Reading a nanobody interface with the RimO TRAM domain

An arginine projects from a strand of the target, with valines, a leucine and several acidic side chains sharing its surface. That target is the TRAM domain of the ribosomal protein uS12 methylthiotransferase RimO from Acidothermus cellulolyticus, and the binder is a 125-residue nanobody. All structures and binding effects here are computed, and none has been measured.

Target sequence: RARLGETVDVLIDGVDDDRPDACYGYTEVQAVDVDGVTVLRDCSAARGALVRAEIVEIDGVDFLAAPVT

Starting nanobody: EVQLLESGGGEVQPGGSLRLSCAASGFTFSDHHLSWYRQAPGKQREWVSTINSLGGTKYAESVKGRFTISRDNAKNTLYLQMSSLRAEDTAVYYCAKYRLIRDPGRRYPTLEIYWGQGTLVTVKP

Here is the predicted structure of the unmutated complex.
Amino acid sequence: RARLGETVDVLIDGVDDDRPDACYGYTEVQAVDVDGVTVLRDCSAARGALVRAEIVEIDGVDFLAAPVT
Amino acid sequence: EVQLLESGGGEVQPGGSLRLSCAASGFTFSDHHLSWYRQAPGKQREWVSTINSLGGTKYAESVKGRFTISRDNAKNTLYLQMSSLRAEDTAVYYCAKYRLIRDPGRRYPTLEIYWGQGTLVTVKP
Repeated sequence: RARLGETVDVLIDGVDDDRPDACYGYTEVQAVDVDGVTVLRDCSAARGALVRAEIVEIDGVDFLAAPVT
Repeated sequence: EVQLLESGGGEVQPGGSLRLSCAASGFTFSDHHLSWYRQAPGKQREWVSTINSLGGTKYAESVKGRFTISRDNAKNTLYLQMSSLRAEDTAVYYCAKYRLIRDPGRRYPTLEIYWGQGTLVTVKP
């Protein structure tokens, strides 16, 4: 389980047309279609990019993160 | 109901200092990260700084070394101490709180942002 404040790599899987300043992806500890997702705020990276981010909140199975670079 | 109320804005000379406050209610303040954004006239709102629930901080490059974000969990209040102010810091400053909303049948949760009304900071030319 990822811990609050940790820096992780997030593999970007999608974007929300209604929120283009957010990215959606998975960390190494999240299995696609089994676990939750990681939502990065202030993110414009494309699908397939690996974005280094800090976990700023944990909401059930989902992480909310902010890019560090 | 989430409420965010910014205060502490005003007019200052270049090189001056101000402390902004954001009083928060309607959520467990200590469990959440909080951010400051700003919007200059005619520009898009831009990220300024974030503090997570453990007190870890991050800053936009344009304000690093001049601004300090902090929180007082006992008072449910977020702060932004601004120093060495410049004309380009003139903006309406907003605090922001994020929330993930899980809708059944959607692959991703929806990211929602709650904004305060803003407080104006004017740095004289």

Residues are numbered sequentially along each chain, without an antibody numbering scheme. Every substitution is made in the binder, on the best design so far, called the template.

1. Binder S53, in CDR2, only grazes target L4. Would swapping the template for the S53->D variant improve predicted binding? No, it is a large setback. The variant cannot be placed reliably on the target. A plausible reason is that aspartate brings a charge, costly to strip of water, up to a hydrophobic side chain.

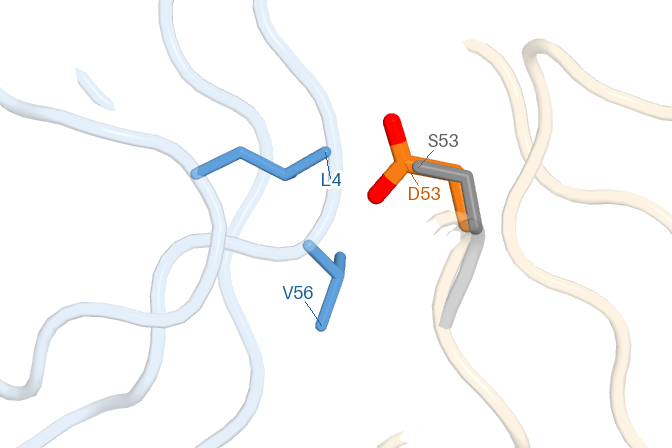
S53->D laid onto the template's pose near target L4 and V56, with the old side chain gray, the new one orange and target residues blue. Throughout, dashed lines are the polar contacts of just the one model drawn; a bond that most other predictions lack is treated as absent in the text.

2. Binder E112, in CDR3, makes no lasting contact with the target. How does E112->L alter the modelled interaction? It is greatly enhanced, and this variant becomes the template. The leucine also has no regular partner, but elsewhere binder S35 gains a hydrogen bond to target R41, binder Y37 settles against target D42, and binder L100 reaches target D59. The effect seems indirect: losing a negative charge near an acidic target may help, or leucine may favor a better loop shape.

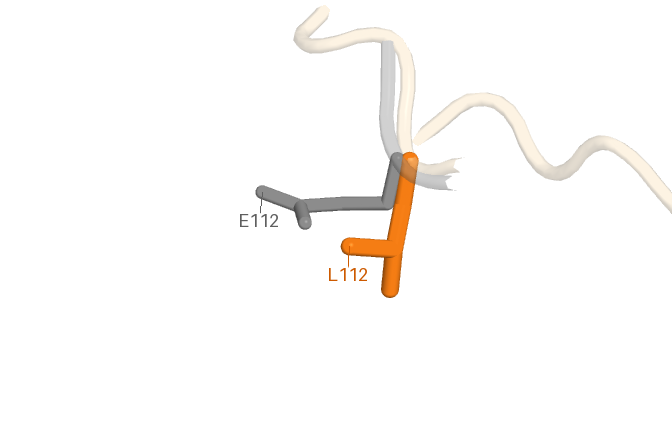
E112->L, with no target residue close enough to be drawn.

3. Binder Y98, in CDR3, lies against target R41 and L64. Is the Y98->R variant predicted to be affinity-enhancing, affinity-reducing or neutral? Strongly affinity-reducing. No dependable binding arrangement emerges. The substitution probably removes a useful aromatic surface while setting a positive charge beside the target's arginine.

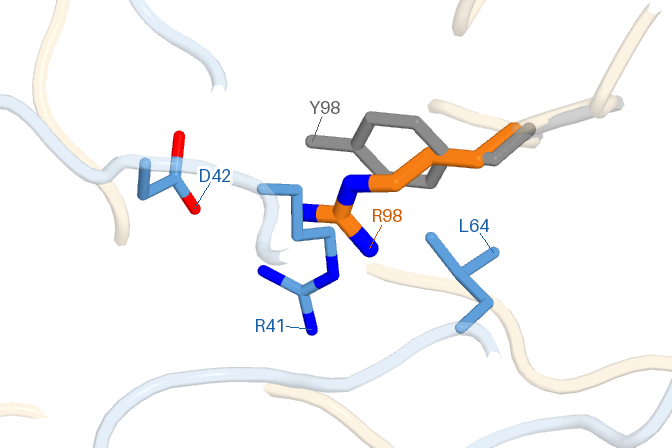
Y98->R laid onto the template's pose, with target R41, D42 and L64.

4. In CDR3, binder L100 touches target V39, D59 and L64, while binder Y108 hydrogen-bonds to target D13 and the G14 backbone and rests against G14 and Y24. Would a variant with L100->N and Y108->K be expected to improve on the template? No, it fares far worse. Its position on the target is uncertain. Both substitutions give up nonpolar surface, a likely cost, but their separate effects cannot be told apart.

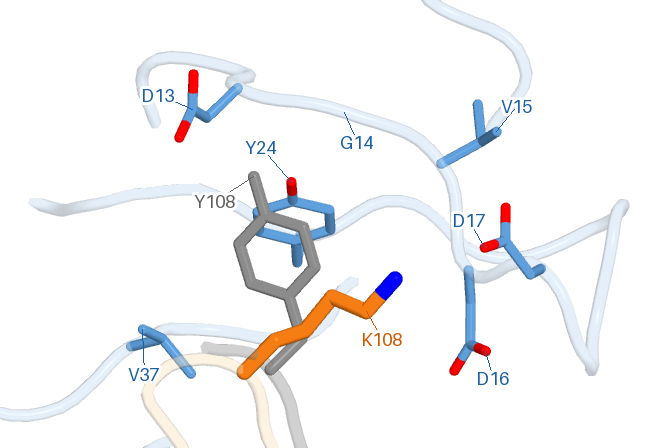
Y108->K, with target residues including D13, G14, Y24 and V37.

5. Binder K58, in CDR2, forms a salt bridge with target E54. What does K58->R do to the predicted interaction? It enhances it, and R58 is carried forward. Arginine keeps the salt bridge, adds a hydrogen bond to target T7 and touches target V68. Its broader charged tip may suit this spot better than lysine's, although that need not mean the new contacts are essential.

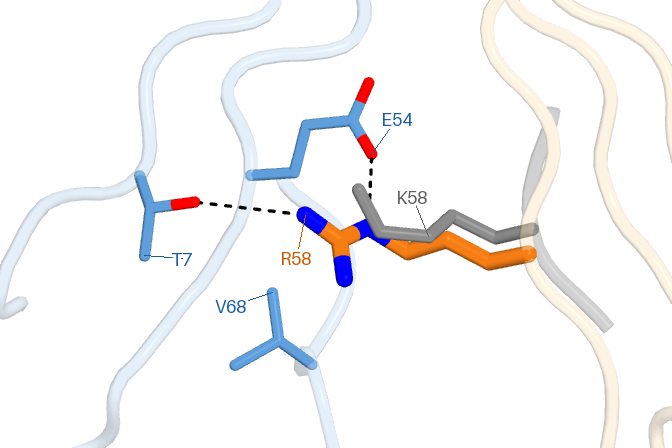
K58->R, with target T7, E54 and V68.

6. In CDR3, binder R99 has no persistent target partner, and binder I113 leans on target R19. Should R99->E with I113->T be classed as raising, lowering or preserving computed affinity? As raising it, and both substitutions join the template. T113 now hydrogen-bonds to target R19, while E99 remains without a regular contact. The polar pairing may help, as may an indirect effect of the charge reversal, so neither can take the credit alone.

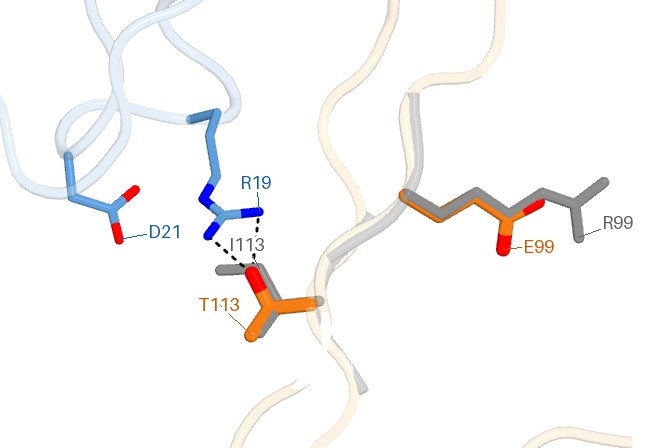
I113->T and R99->E, with target R19 and D21.

7. Binder N52, in CDR2, hydrogen-bonds to target E54. Would trading the template for the N52->L variant strengthen modelled binding? No, it is a severe setback. The prediction settles on no trustworthy complex. Leucine cannot donate a hydrogen bond, and it may crowd the target's carboxylate with a nonpolar group.

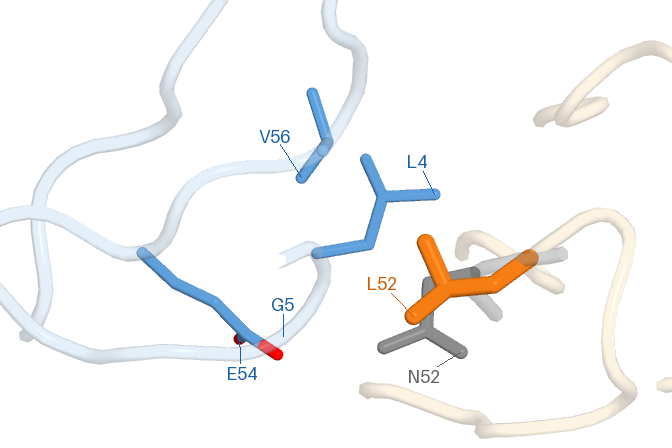
N52->L, with target L4, G5, E54 and V56.

8. Binder L54, in CDR2, meets target L4. Binder L111, in CDR3, nestles among target R19, V39, R41 and L64, with a backbone hydrogen bond to R19. How do L54->G and L111->Y together change the expected interaction? It is greatly diminished, and the bound orientation becomes unclear. Glycine removes a hydrophobic side chain, and tyrosine may be too large for the space leucine fills. Either or both could be responsible.

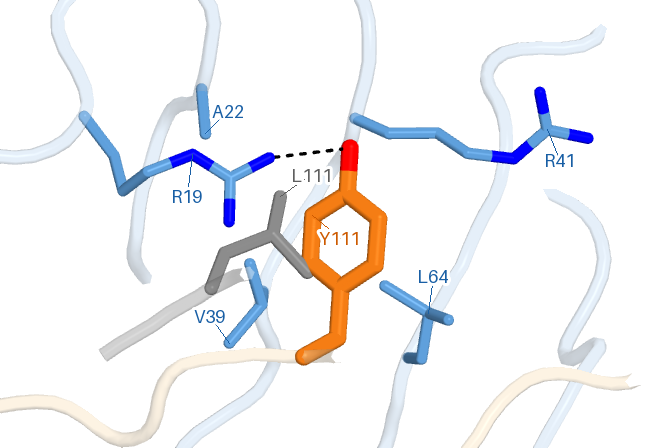
L111->Y, with target R19, A22, V39, R41 and L64.

9. Binder Y108 hydrogen-bonds to target D13 and the G14 backbone, and lies along G14 and Y24. Is Y108->H affinity-enhancing, affinity-reducing or neutral in the prediction? Neutral, so the template stays. Histidine touches target D16 and Y24 but lacks tyrosine's hydrogen bonds. Binder R106 gains a salt bridge to target D18, binder P109 meets target D62, and binder L111 gains a backbone hydrogen bond to target D16, while binder L100 leaves target D59. The retained ring and these adjustments may offset the losses.

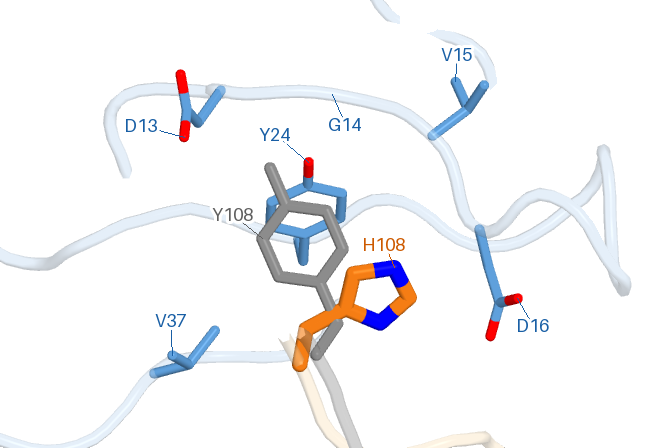
Y108->H, with target residues including D13, G14, D16 and Y24.

10. Binder H33, in CDR1, hydrogen-bonds to target R41 and E57 and fits against V56, E57 and L64. Binder T113 hydrogen-bonds to target R19. Would a variant with H33->S and T113->I improve predicted binding? No, it is a setback. S33 keeps only its contact and backbone hydrogen bond with target E57, and I113 touches target R19 without a hydrogen bond. The bond from binder N52 to target E54 also disappears. Serine's short reach is a plausible cause, but the change at 113 may contribute.

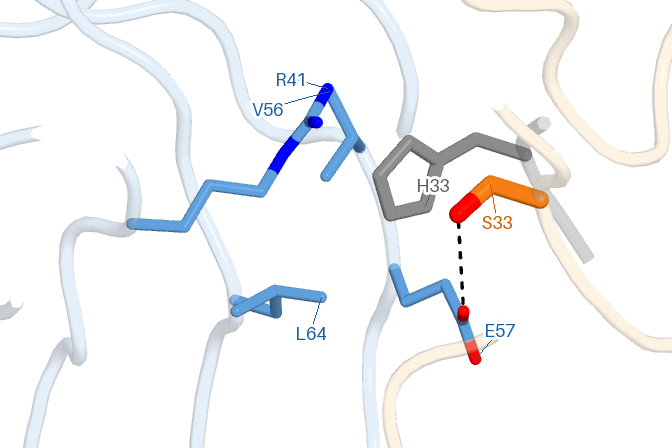
H33->S, with target R41, V56, E57 and L64.

11. Binder T113 has its hydrogen bond to target R19. How does T113->D alter the computed interaction? It leaves it essentially unaltered, and threonine is retained. Aspartate makes a salt bridge with target R19, while binder Y108 gains contact with target V37 and binder Y98 loses contact with target L64. The cost of drawing a charge away from water may cancel the benefit of pairing it.

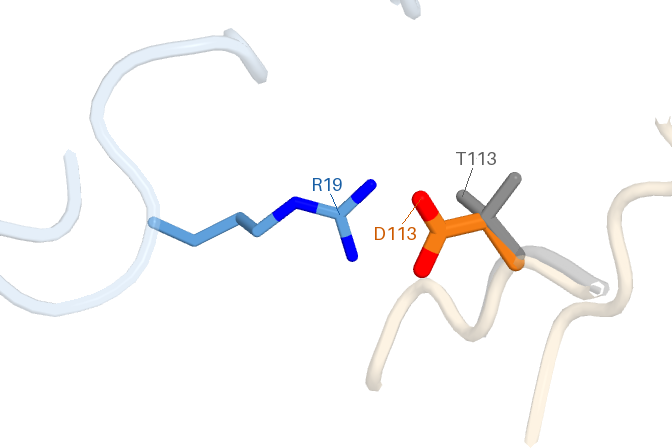
T113->D, with target R19.

12. Binder S53 brushes target L4. Is the S53->A variant expected to have higher, lower or similar affinity? Similar, and the template is unchanged. Alanine makes the same faint contact. Binder Y108 picks up target V37, and binder R58 fits less closely against target E54. The serine hydroxyl appears dispensable, which suggests that aspartate's trouble here comes from its charge or size.

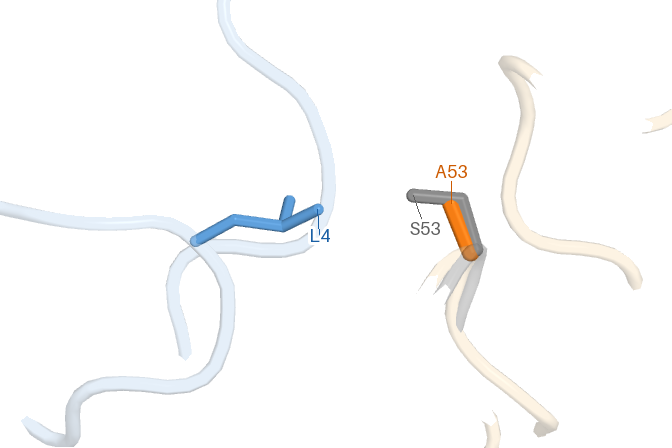
S53->A, with target L4.

13. Binder L111 contacts target R19, V39, R41 and L64 and has a backbone hydrogen bond to R19. Would replacing the template with the L111->P variant improve modelled binding? No, it is a step backward. Proline touches only target R19 and Y24, and the backbone bond is gone. Binder T110 gains contact with target R19, but binder N52, R58 and L100 lose their links to target E54, T7 and D59, respectively. Proline probably falls short of the hydrophobic patch, and its rigid backbone, lacking an amide hydrogen, may reshape the loop.

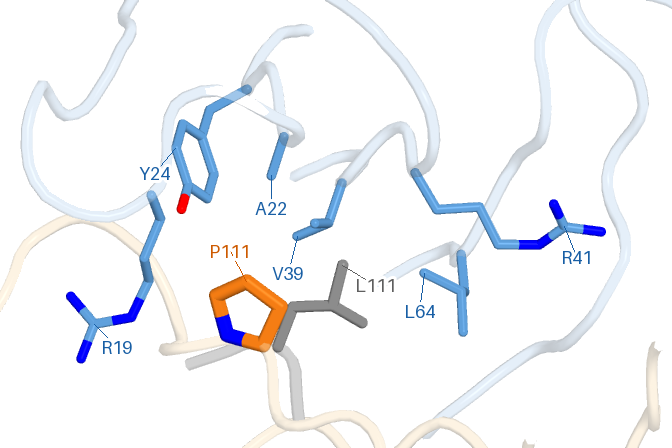
L111->P, with target R19, A22, Y24, V39, R41 and L64.

14. Binder R107, in CDR3, forms a salt bridge with target D13. What effect does R107->H have on the predicted interaction? It stays about the same, and arginine is kept. Histidine merely skims target D13, Y26, D33 and V37. The salt bridge apparently contributes little, perhaps because water competes for both partners.

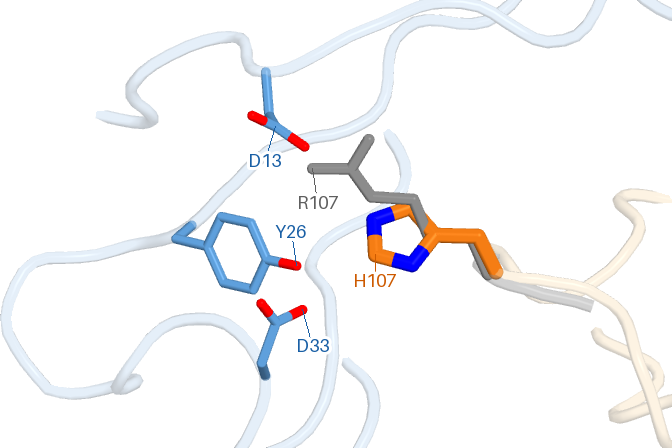
R107->H, with target D13, Y26 and D33.

15. Binder Y108 sits against target G14 and Y24, hydrogen-bonded to D13 and the G14 backbone. Does the prediction class Y108->W as affinity-enhancing, affinity-reducing or neutral? Neutral, so tyrosine remains. Tryptophan spreads across target D13, Y24, Y26 and V37 without those hydrogen bonds, and binder L100 loses touch with target D59. A wider ring surface may compensate for the missing polar contacts.

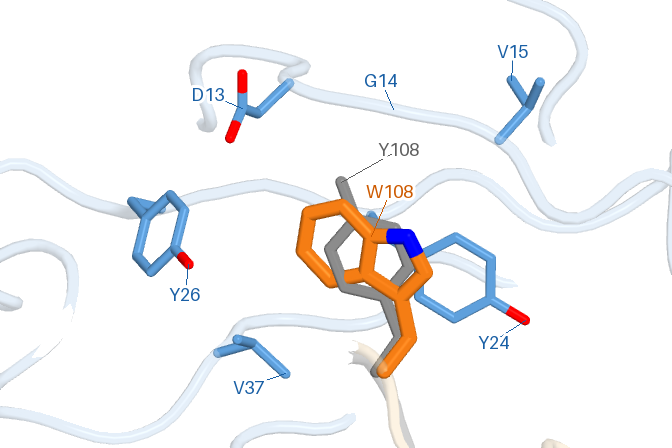
Y108->W, with target residues including D13, Y24, Y26 and V37.

16. Binder R58 forms a salt bridge with target E54, hydrogen-bonds to T7 and touches V68. Would swapping the template for the R58->S variant improve expected binding? No, it is a lateral change, and the template stands. Serine hardly reaches target E54, and binder N52 loses its hydrogen bond to that residue. The contacts do not explain why serine matches arginine when arginine outperforms lysine.

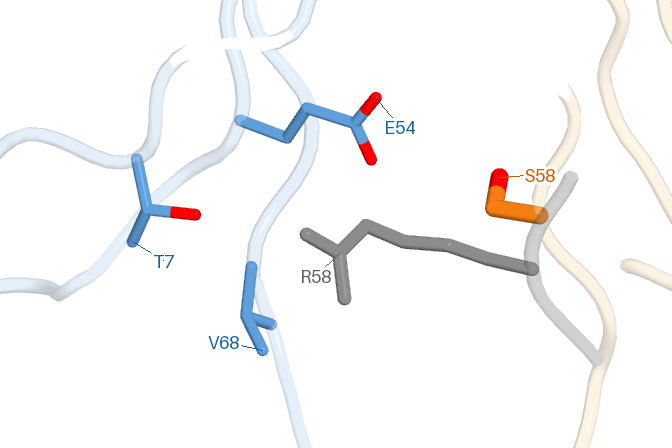
R58->S, with target T7, E54 and V68.

The best design overall is variant 6, which carries K58->R, R99->E, E112->L and I113->T. It is predicted to bind far better than the starting nanobody, and its interface is modelled with confidence.

Final nanobody: EVQLLESGGGEVQPGGSLRLSCAASGFTFSDHHLSWYRQAPGKQREWVSTINSLGGTRYAESVKGRFTISRDNAKNTLYLQMSSLRAEDTAVYYCAKYELIRDPGRRYPTLLTYWGQGTLVTVKP

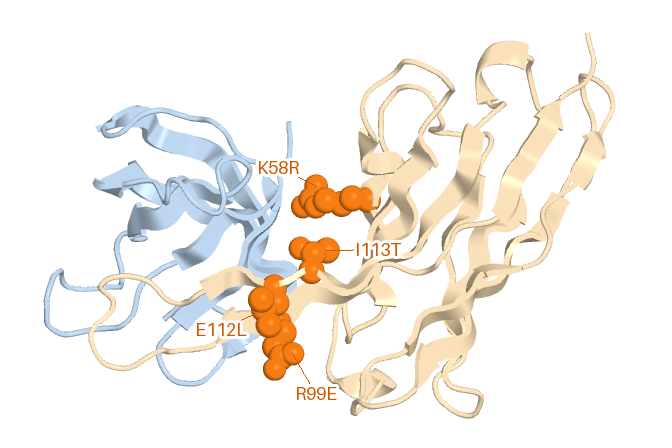
The whole final complex, with the target pale blue, the binder pale orange and the side chains that differ from the start as orange spheres.

The predictions favor a binder that surrounds target R41 with hydrogen-bonding groups, here binder H33, S35, Y37 and T50, and covers the nearby target V39 and L64 with nonpolar surface. Single substitutions support tyrosine at binder position 98, leucine at 111, and asparagine at 52 facing target E54. Binder H33, L54 and L100 also look worth keeping, though each is changed only alongside another residue. Leucine is much preferred to glutamate at binder position 112, despite making no lasting contact.

Other binder positions allow more choice in the predictions. Position 108 accepts tyrosine, histidine or tryptophan, each placing a ring against target Y24. Position 113 accepts threonine or aspartate opposite target R19, position 107 arginine or histidine, and position 53 a small neutral residue. At 58, arginine is favored over lysine, yet serine does about as well. The predictions argue against aspartate at binder position 53, a positive charge at 98, leucine at 52 and proline at 111, and against assuming that an added salt bridge means tighter binding.